The target is large ribosomal subunit protein uL18, or possibly one domain of it: MSTKSRESQRVARHRRVRKKVRGVPERPRLAVFRSLRHISAQVIDDVSGKTLCAVTTASKEFRAAHPDAGNVQAAAKAGELIGKRMKEAGISAVVFDRGGYLYHGRVKAFAEGAREAGIEF

The starting binder is a nanobody, numbered sequentially along its chain: QVQLVESGGGLVQPRGSLRLSCAASGFTLSGWFDSWYRQAPGKEREMVSTIIDEEGATNYSDSVKGRFTISRDNAKNTVYLHMNSLKPEDTAVYYCNAYRDGVQPWGQGTQVTVSS

Predicted starting complex, target first:
């Protein structure tokens, strides 16, 4: 058995994970972007291409309330905030698009915050 | 009135370059997400690139990563998309969009055609 077969299977799993997730109006896409100091997210209806709501830890309002925006506590608060914004917009379920980031640290804290706010995914 | 106007599209040869501009009027592009989308005939609109205003962090779709560069000039209230190594698959109408605090204006689009 060649190592190429094992590597081919790993590559195929990566391609499936990286397949374009797609949001519809009834279950839009919660797309996450993470930079060194910040986490941001948009809730997107991929049919219309519209952003239905969003959050960024880089905004002036967020930084005023959470001066250290680069930690897991700030990410959890951003998740809670986008969850509240989604509920205010009538959205209770999303397809989570973690943008190729691993599910740990700030991305995990963000996702858990959104779930604590009542969002299913 | 809030308006975004795209310009800079045109016909270009494969492996060529173009720079698109998106000029804002009636509001300031210091918003949260300033984005380029594109829509090829018969296809859905797809994200190409986003610049996240507070830090200027950038995000690119996999299909354009390494070939396109998004930037913003706050003095000109304009977002740019510098497109290099263009392919026929990049043929589309390119739209800019700005999102902040529930407001999401769109431009009218500019056509980019890469000859095959």

All structures and binding changes here are computed by a model, not measured.

Does E54G tend to improve or spoil predicted binding? Result: It seems to do neither. Glu54, in the binder's CDR2, forms a salt bridge with Arg63 on a target helix. Glycine gives this up, while the binder's Tyr37 gains a contact with target Gly49. The bridge appears dispensable here, and the starting design remains the parent sequence.

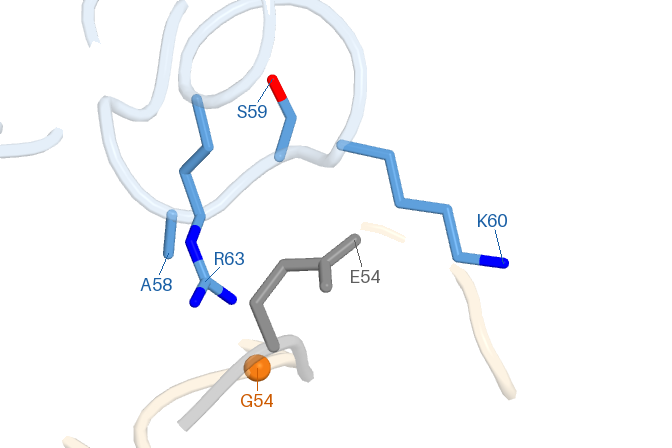
E54G near target Ala58, Ser59, Lys60 and Arg63, with the old side chain gray, the new one orange and target residues blue. Here and below, any dashes link polar atoms that lie close in one sampled model; the discussion ignores those that don't recur across predictions.

Are F33M and Y99R together tolerated without loss of affinity? Result: No, predicted affinity falls sharply. The binder's Phe33, in CDR1, rests on target Ser40, Ala41, Gln42 and Ala54. Its Tyr99, in CDR3, lies against target Thr51, Cys53 and Ala54, hydrogen bonding to the Ala54 backbone. The variant cannot be placed reliably, perhaps because flexible chains cover these strands less well than flat rings.

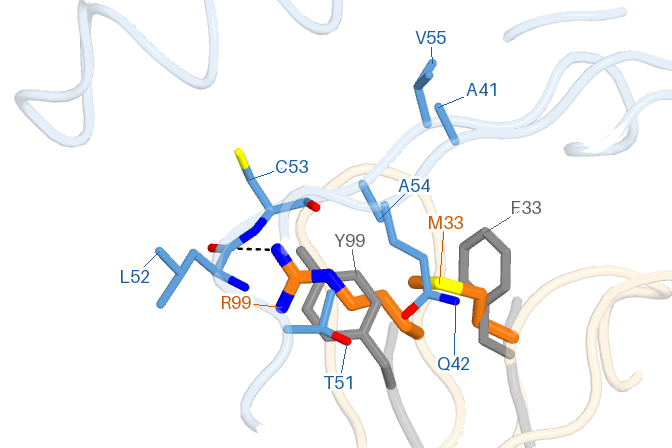
F33M and Y99R near target Ala41, Gln42 and Thr51 through Val55.

How would you characterise the outcome of F33W with E54D? Result: Impaired binding is predicted, and the binding position becomes uncertain. Tryptophan enlarges the ring lying on the target's strands, and aspartate shortens the side chain that reaches target Arg63. Since losing that salt bridge was tolerated earlier, the bulkier ring is the likelier cause, though it is not tested alone.

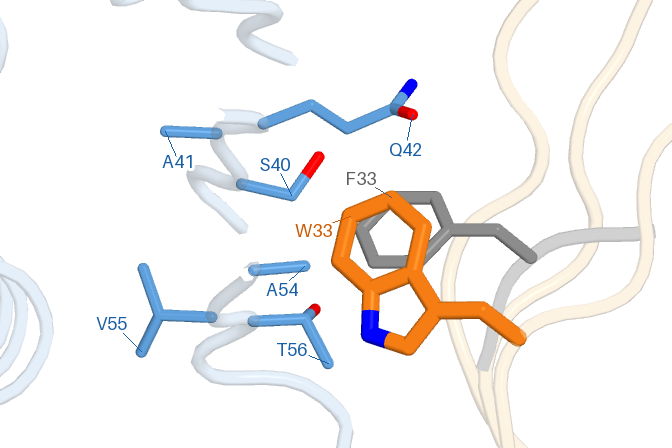
F33W near target Ser40, Ala41, Gln42, Ala54, Val55 and Thr56.

Does the variant with T58S and D101E enhance binding? Result: No, predicted binding is essentially unaltered. Position 58 in CDR2 has no lasting target contact either way. Asp101 in CDR3 sits near the like-charged target Glu61, whereas its replacement has no steady partner. The binder's Trp32 also loses touch with target Ser59. Any relief of repulsion brings no net gain, and the parent sequence stands.

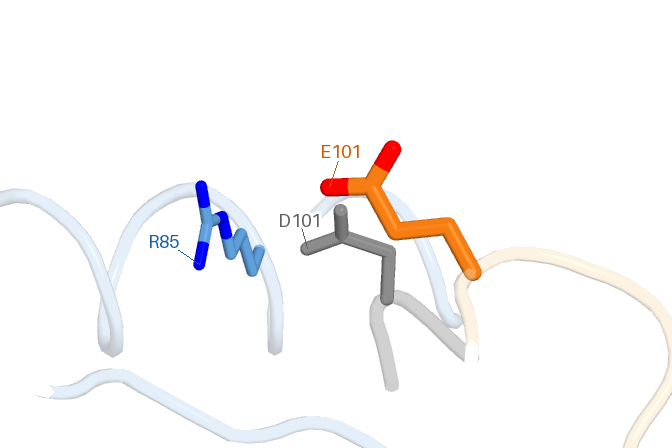
D101E near target Arg85, with the old binder laid onto the new pose.

In what direction, if any, would T58S alone move binding? Result: In the model, it stays put. Removing a methyl group from a residue that does not engage the target plausibly matters little. The contact between binder Trp32 and target Ser59 disappears again, so that loss does not require D101E. The mutation is not kept.

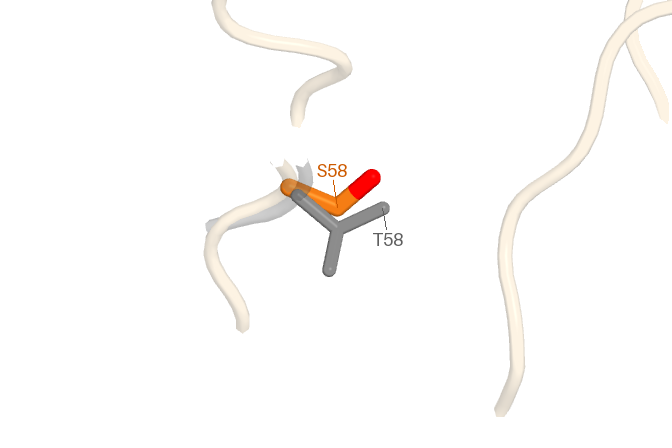
T58S, with no target residue close enough to be drawn.

True or false: I52F with Y99I would cost the binder some of its binding. Result: True, as predicted, and no dependable pose remains. Ile52 in CDR2 touches the target's Phe33, and its replacement is larger and aromatic. At binder position 99, isoleucine removes both the ring and the hydroxyl from beside target Thr51, Cys53 and Ala54. Hydrophobicity alone may not suffice there, but either mutation could be responsible.

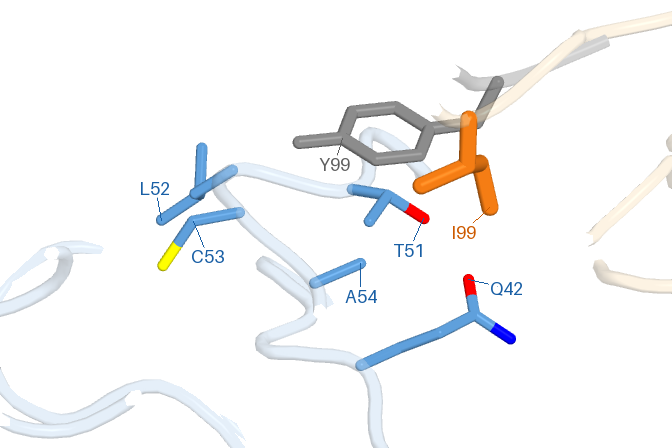
Y99I near target Gln42 and Thr51 through Ala54.

Do W32K and A57Q together tend to improve or spoil binding? Result: They are predicted to spoil it. Trp32 in CDR1 spreads over target Ala54, Val55, Thr56 and Ser59, while Ala57 in CDR2 only grazes target Ser35. The model finds no convincing placement for the variant. Trading a broad ring for a charged chain probably sacrifices packing, although the larger glutamine may contribute.

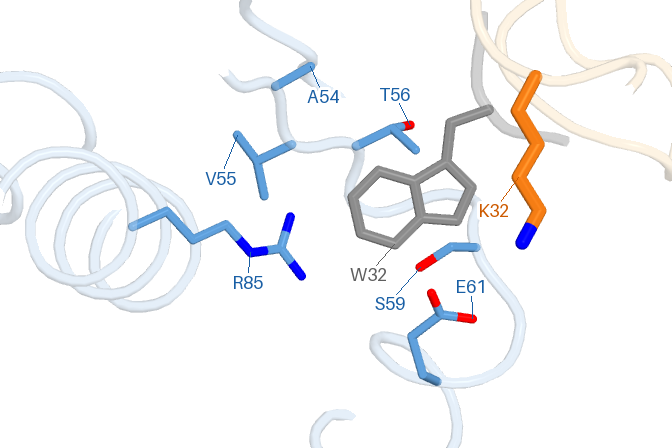
W32K near target Ala54, Val55, Thr56, Ser59, Glu61 and Arg85.

Are I52Y and E55D tolerated without loss of affinity? Result: Yes, and predicted affinity even improves. Tyr52 keeps the contact with target Phe33, adds target Ser40 and hydrogen bonds to target Gln42. Nearby in CDR2, Glu55 had hydrogen bonded to target His38; the shorter Asp55 instead bonds to target Ser35 and forms a salt bridge with target Arg37.

The binder shifts, bringing its Tyr37 onto target Gly49 and its Met47 onto target Ile44, while its Trp32 leaves target Thr56 and Ser59. Either mutation may supply the gain, and both enter the parent sequence.

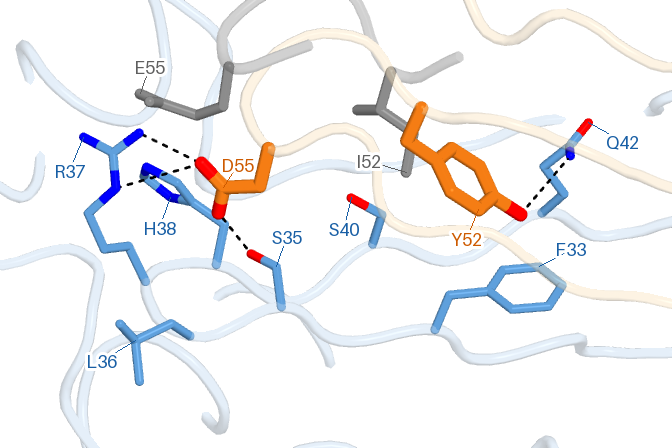
E55D and I52Y near target Phe33, Ser35, Leu36, Arg37, His38, Ser40 and Gln42.

What is the binding outcome of D55Q with Y99Q? Result: Severely impaired binding is predicted, with no reliable pose. Neutral glutamine cannot reproduce the salt bridge from binder Asp55 to target Arg37, and at binder position 99 it offers no ring to lay against target Thr51, Cys53 and Ala54. Either loss could explain the decline.

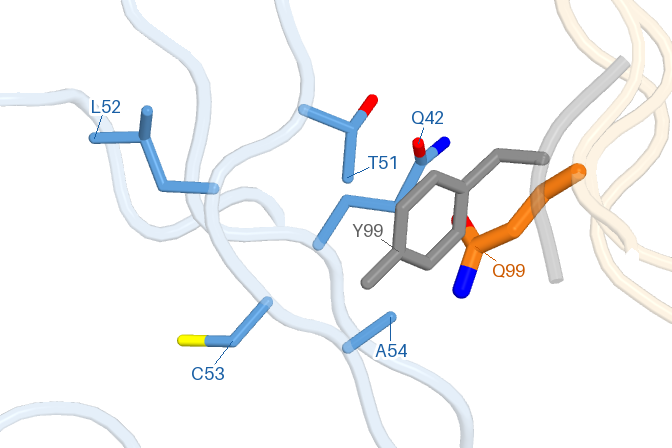
Y99Q near target Gln42 and Thr51 through Ala54, with the variant laid onto the earlier design's pose.

Does the variant with Y52I and V103E enhance binding? Result: No, it reduces predicted binding. Ile52 still touches target Phe33 but loses the tyrosine's contacts with target Ser40 and Gln42. Position 103 in CDR3 has no steady contact before or after. The binder shifts: its Phe33 gains target Ala41, but its Tyr37, Met47 and Gln104 lose interactions with target Gly49, Ile44 and Thr51, respectively. The two mutations' effects cannot be separated here.

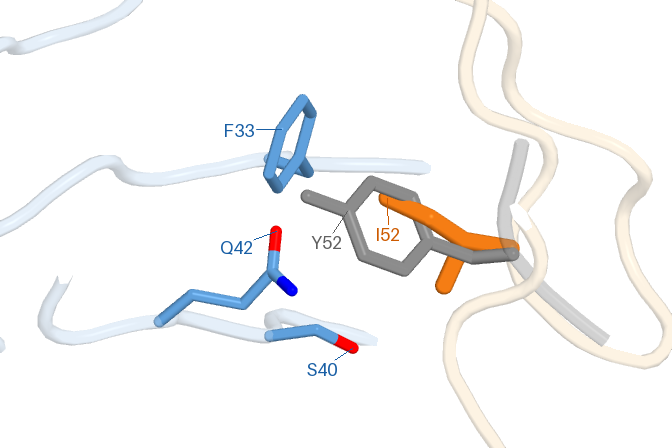
Y52I near target Phe33, Ser40 and Gln42.

Which way, if any, would A57T with T58G move binding? Result: Upward, in the prediction. The binder's Ala57 only brushes target Arg34 and Ser35, whereas the larger threonine settles against Ser35. Gly58, like the threonine it replaces, has no lasting contact, and the binder's Thr50 gains a hydrogen bond to target Gln42. Better filling and a more pliable CDR2 may both help. Both mutations join the parent sequence.

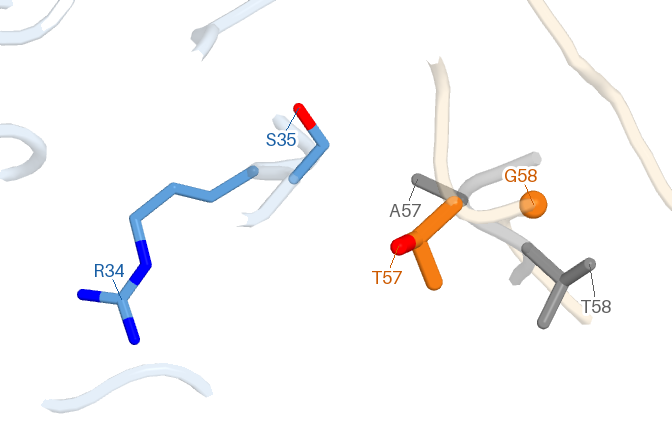
A57T and T58G near target Arg34 and Ser35.

True or false: F33T would cost the binder some of its binding. Result: True, the predicted loss is large. The binder's Phe33 now lies among target Phe33, Ser40, Gln42, Ala54 and Thr56. Threonine is probably too small to span this surface, and the variant finds no dependable position. This single mutation shows directly how much the model relies on that phenylalanine.

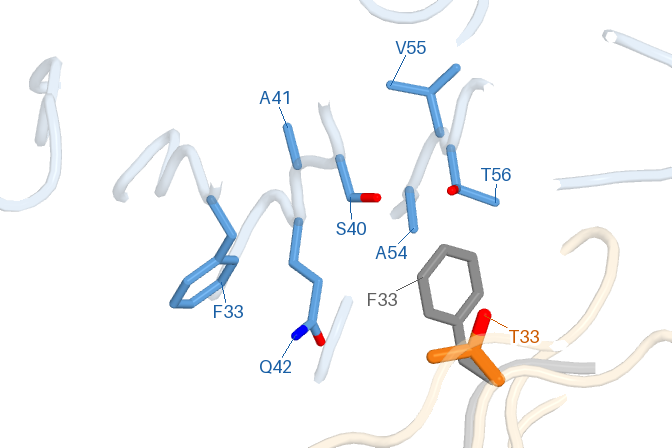
F33T near target Phe33, Ser40, Ala41, Gln42, Ala54, Val55 and Thr56.

Do Y99F and Q104N together tend to improve or spoil binding? Result: They are predicted to spoil it badly, leaving the pose uncertain. Phenylalanine keeps the ring that meets target Thr51, Cys53 and Ala54 but lacks the hydroxyl. The binder's Gln104 hydrogen bonds to both the backbone and side chain of target Thr51, which the shorter asparagine may not reach. At least one of these modest changes matters greatly.

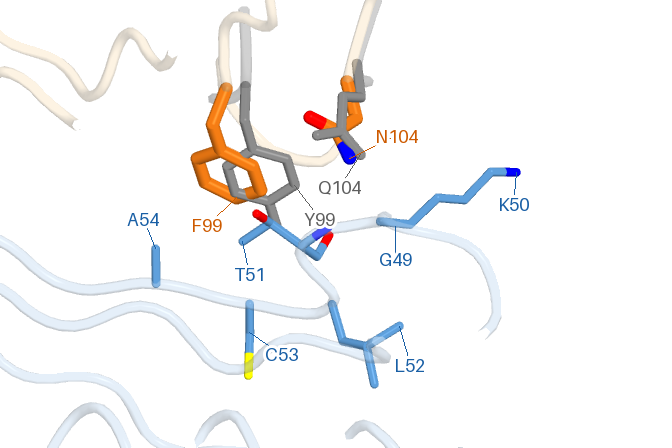
Y99F and Q104N near target Gly49 through Ala54.

Are T50I and Y52D tolerated without loss of affinity? Result: No, much of the predicted affinity is lost, along with any reliable placement. The binder's Thr50 touches target Phe33 and hydrogen bonds to target Gln42, a bond that isoleucine's side chain cannot make. In the current parent sequence, Tyr52 lies against target Thr56, Ala58 and Ser59, a patch that a small, charged aspartate seems unlikely to cover.

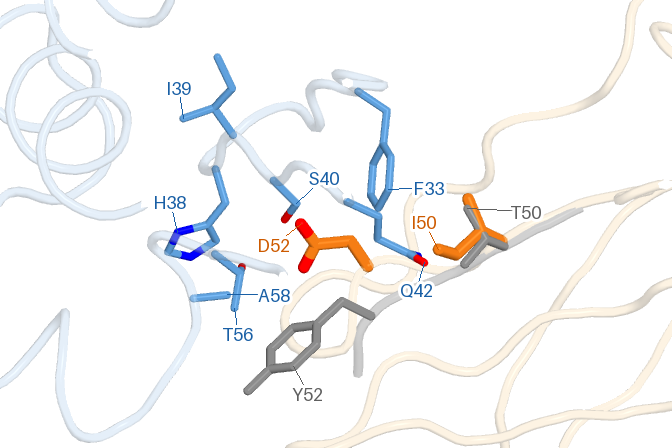
Y52D and T50I near target Phe33, His38, Ile39, Ser40, Gln42, Thr56 and Ala58, with the variant laid onto the earlier design's pose.

How would you characterise the outcome of G56P? Result: Improved binding is predicted. Neither glycine nor proline at this CDR2 position makes a steady target contact, so the contacts do not explain the gain. Proline restricts the backbone and may hold the neighbouring Asp55 and Thr57 in a useful shape. It enters the parent sequence.

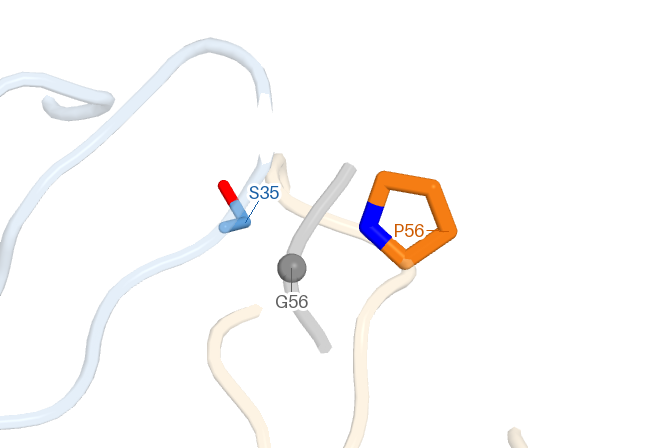
G56P near target Ser35.

Does V103E on its own enhance binding? Result: No, it greatly reduces predicted binding, although neither side chain steadily touches the target. Elsewhere, binder Tyr37 loses a hydrogen bond to the backbone of target Gly49, binder Thr50 leaves target Phe33, and binder Tyr52 exchanges target Ala58 for Ser40. The effect seems indirect, perhaps because valine supports the shape of CDR3.

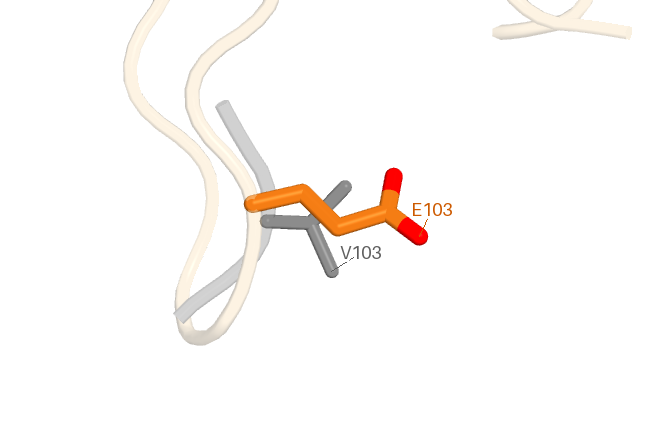
V103E, with no target residue close enough to be drawn.

In what direction, if any, would Y52Q move binding? Result: Steeply downward, according to the model. The binder's Gln52 touches and hydrogen bonds to target Ser40, but gives up the tyrosine's packing against target Thr56, Ala58 and Ser59. A new hydrogen bond apparently cannot repay the loss of the ring's broad contact.

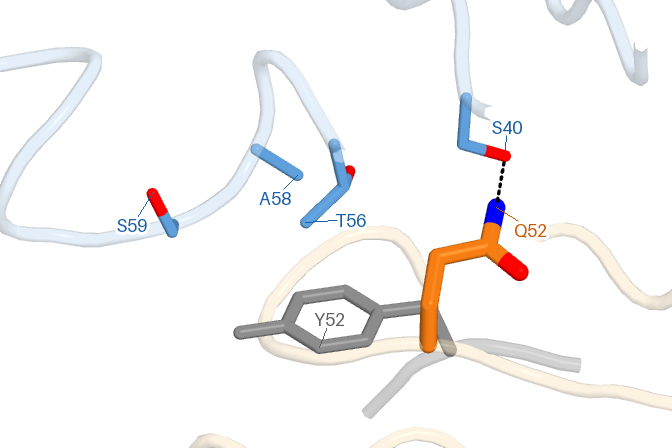
Y52Q near target Ser40, Thr56, Ala58 and Ser59.

True or false: Y52I with V103R would cost the binder some of its binding. Result: True, a large loss is predicted. Ile52 touches target Phe33 instead of Thr56, Ala58 and Ser59, and Arg103 finds no steady partner. The binder shifts, separating its Phe33 from target Thr56, its Asp55 from target His38 and its Thr57 from target Ser35. Both positions have proved sensitive alone, so both may contribute.

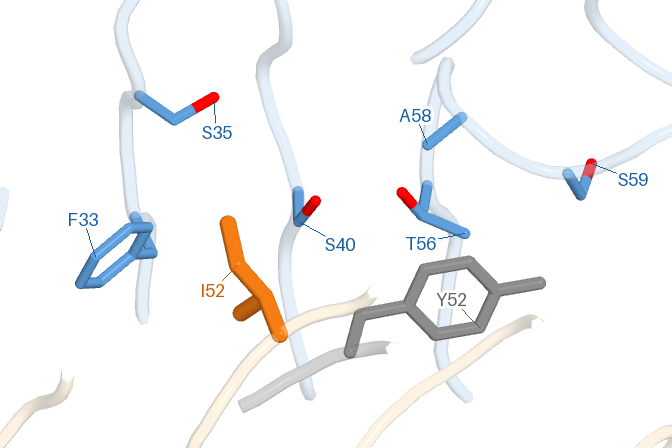
Y52I near target Phe33, Ser35, Ser40, Thr56, Ala58 and Ser59.

The best design overall carries I52Y, E55D, G56P, A57T and T58G, all in CDR2. Its predicted binding is far better than the starting design's, and its interface is modelled with confidence.

Its sequence is: QVQLVESGGGLVQPRGSLRLSCAASGFTLSGWFDSWYRQAPGKEREMVSTIYDEDPTGNYSDSVKGRFTISRDNAKNTVYLHMNSLKPEDTAVYYCNAYRDGVQPWGQGTQVTVSS

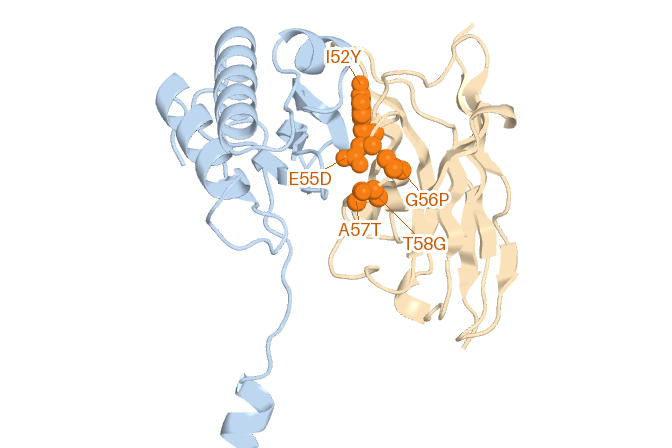
The final complex, with the target pale blue, the binder pale orange and the side chains that differ from the start as orange spheres.

So what does this target want from a binder? The predictions favor aromatic side chains on and beside its strands: binder Phe33 over target Ser40, Gln42, Ala54 and Thr56; binder Tyr52 against target Thr56, Ala58 and Ser59; and binder Tyr99 along target Thr51, Cys53 and Ala54. Single mutations support the first two, while Tyr99 is only ever changed alongside another residue.

Around these rings, the predictions favor polar side chains of suitable reach, with binder Thr50 bonding to target Gln42 and binder Gln104 to target Thr51. Binder Asp55 and Thr57 meet the target loop at Ser35, with Pro56 possibly stiffening the turn between them. The binder's framework extends the interface, placing Tyr37 and Trp106 on target Gly49 and Met47 on target Ile44. Binder Glu44, Glu46 and Glu54 pair with target Arg22, Lys20 and Arg63, respectively, though the first two are untested and the last was dispensable in the starting design.

The predictions argue against replacing the three rings with smaller or more flexible side chains, against assuming that a larger ring suits binder position 33, and against putting a charge in place of binder Val103, which appears to matter without steadily touching the target.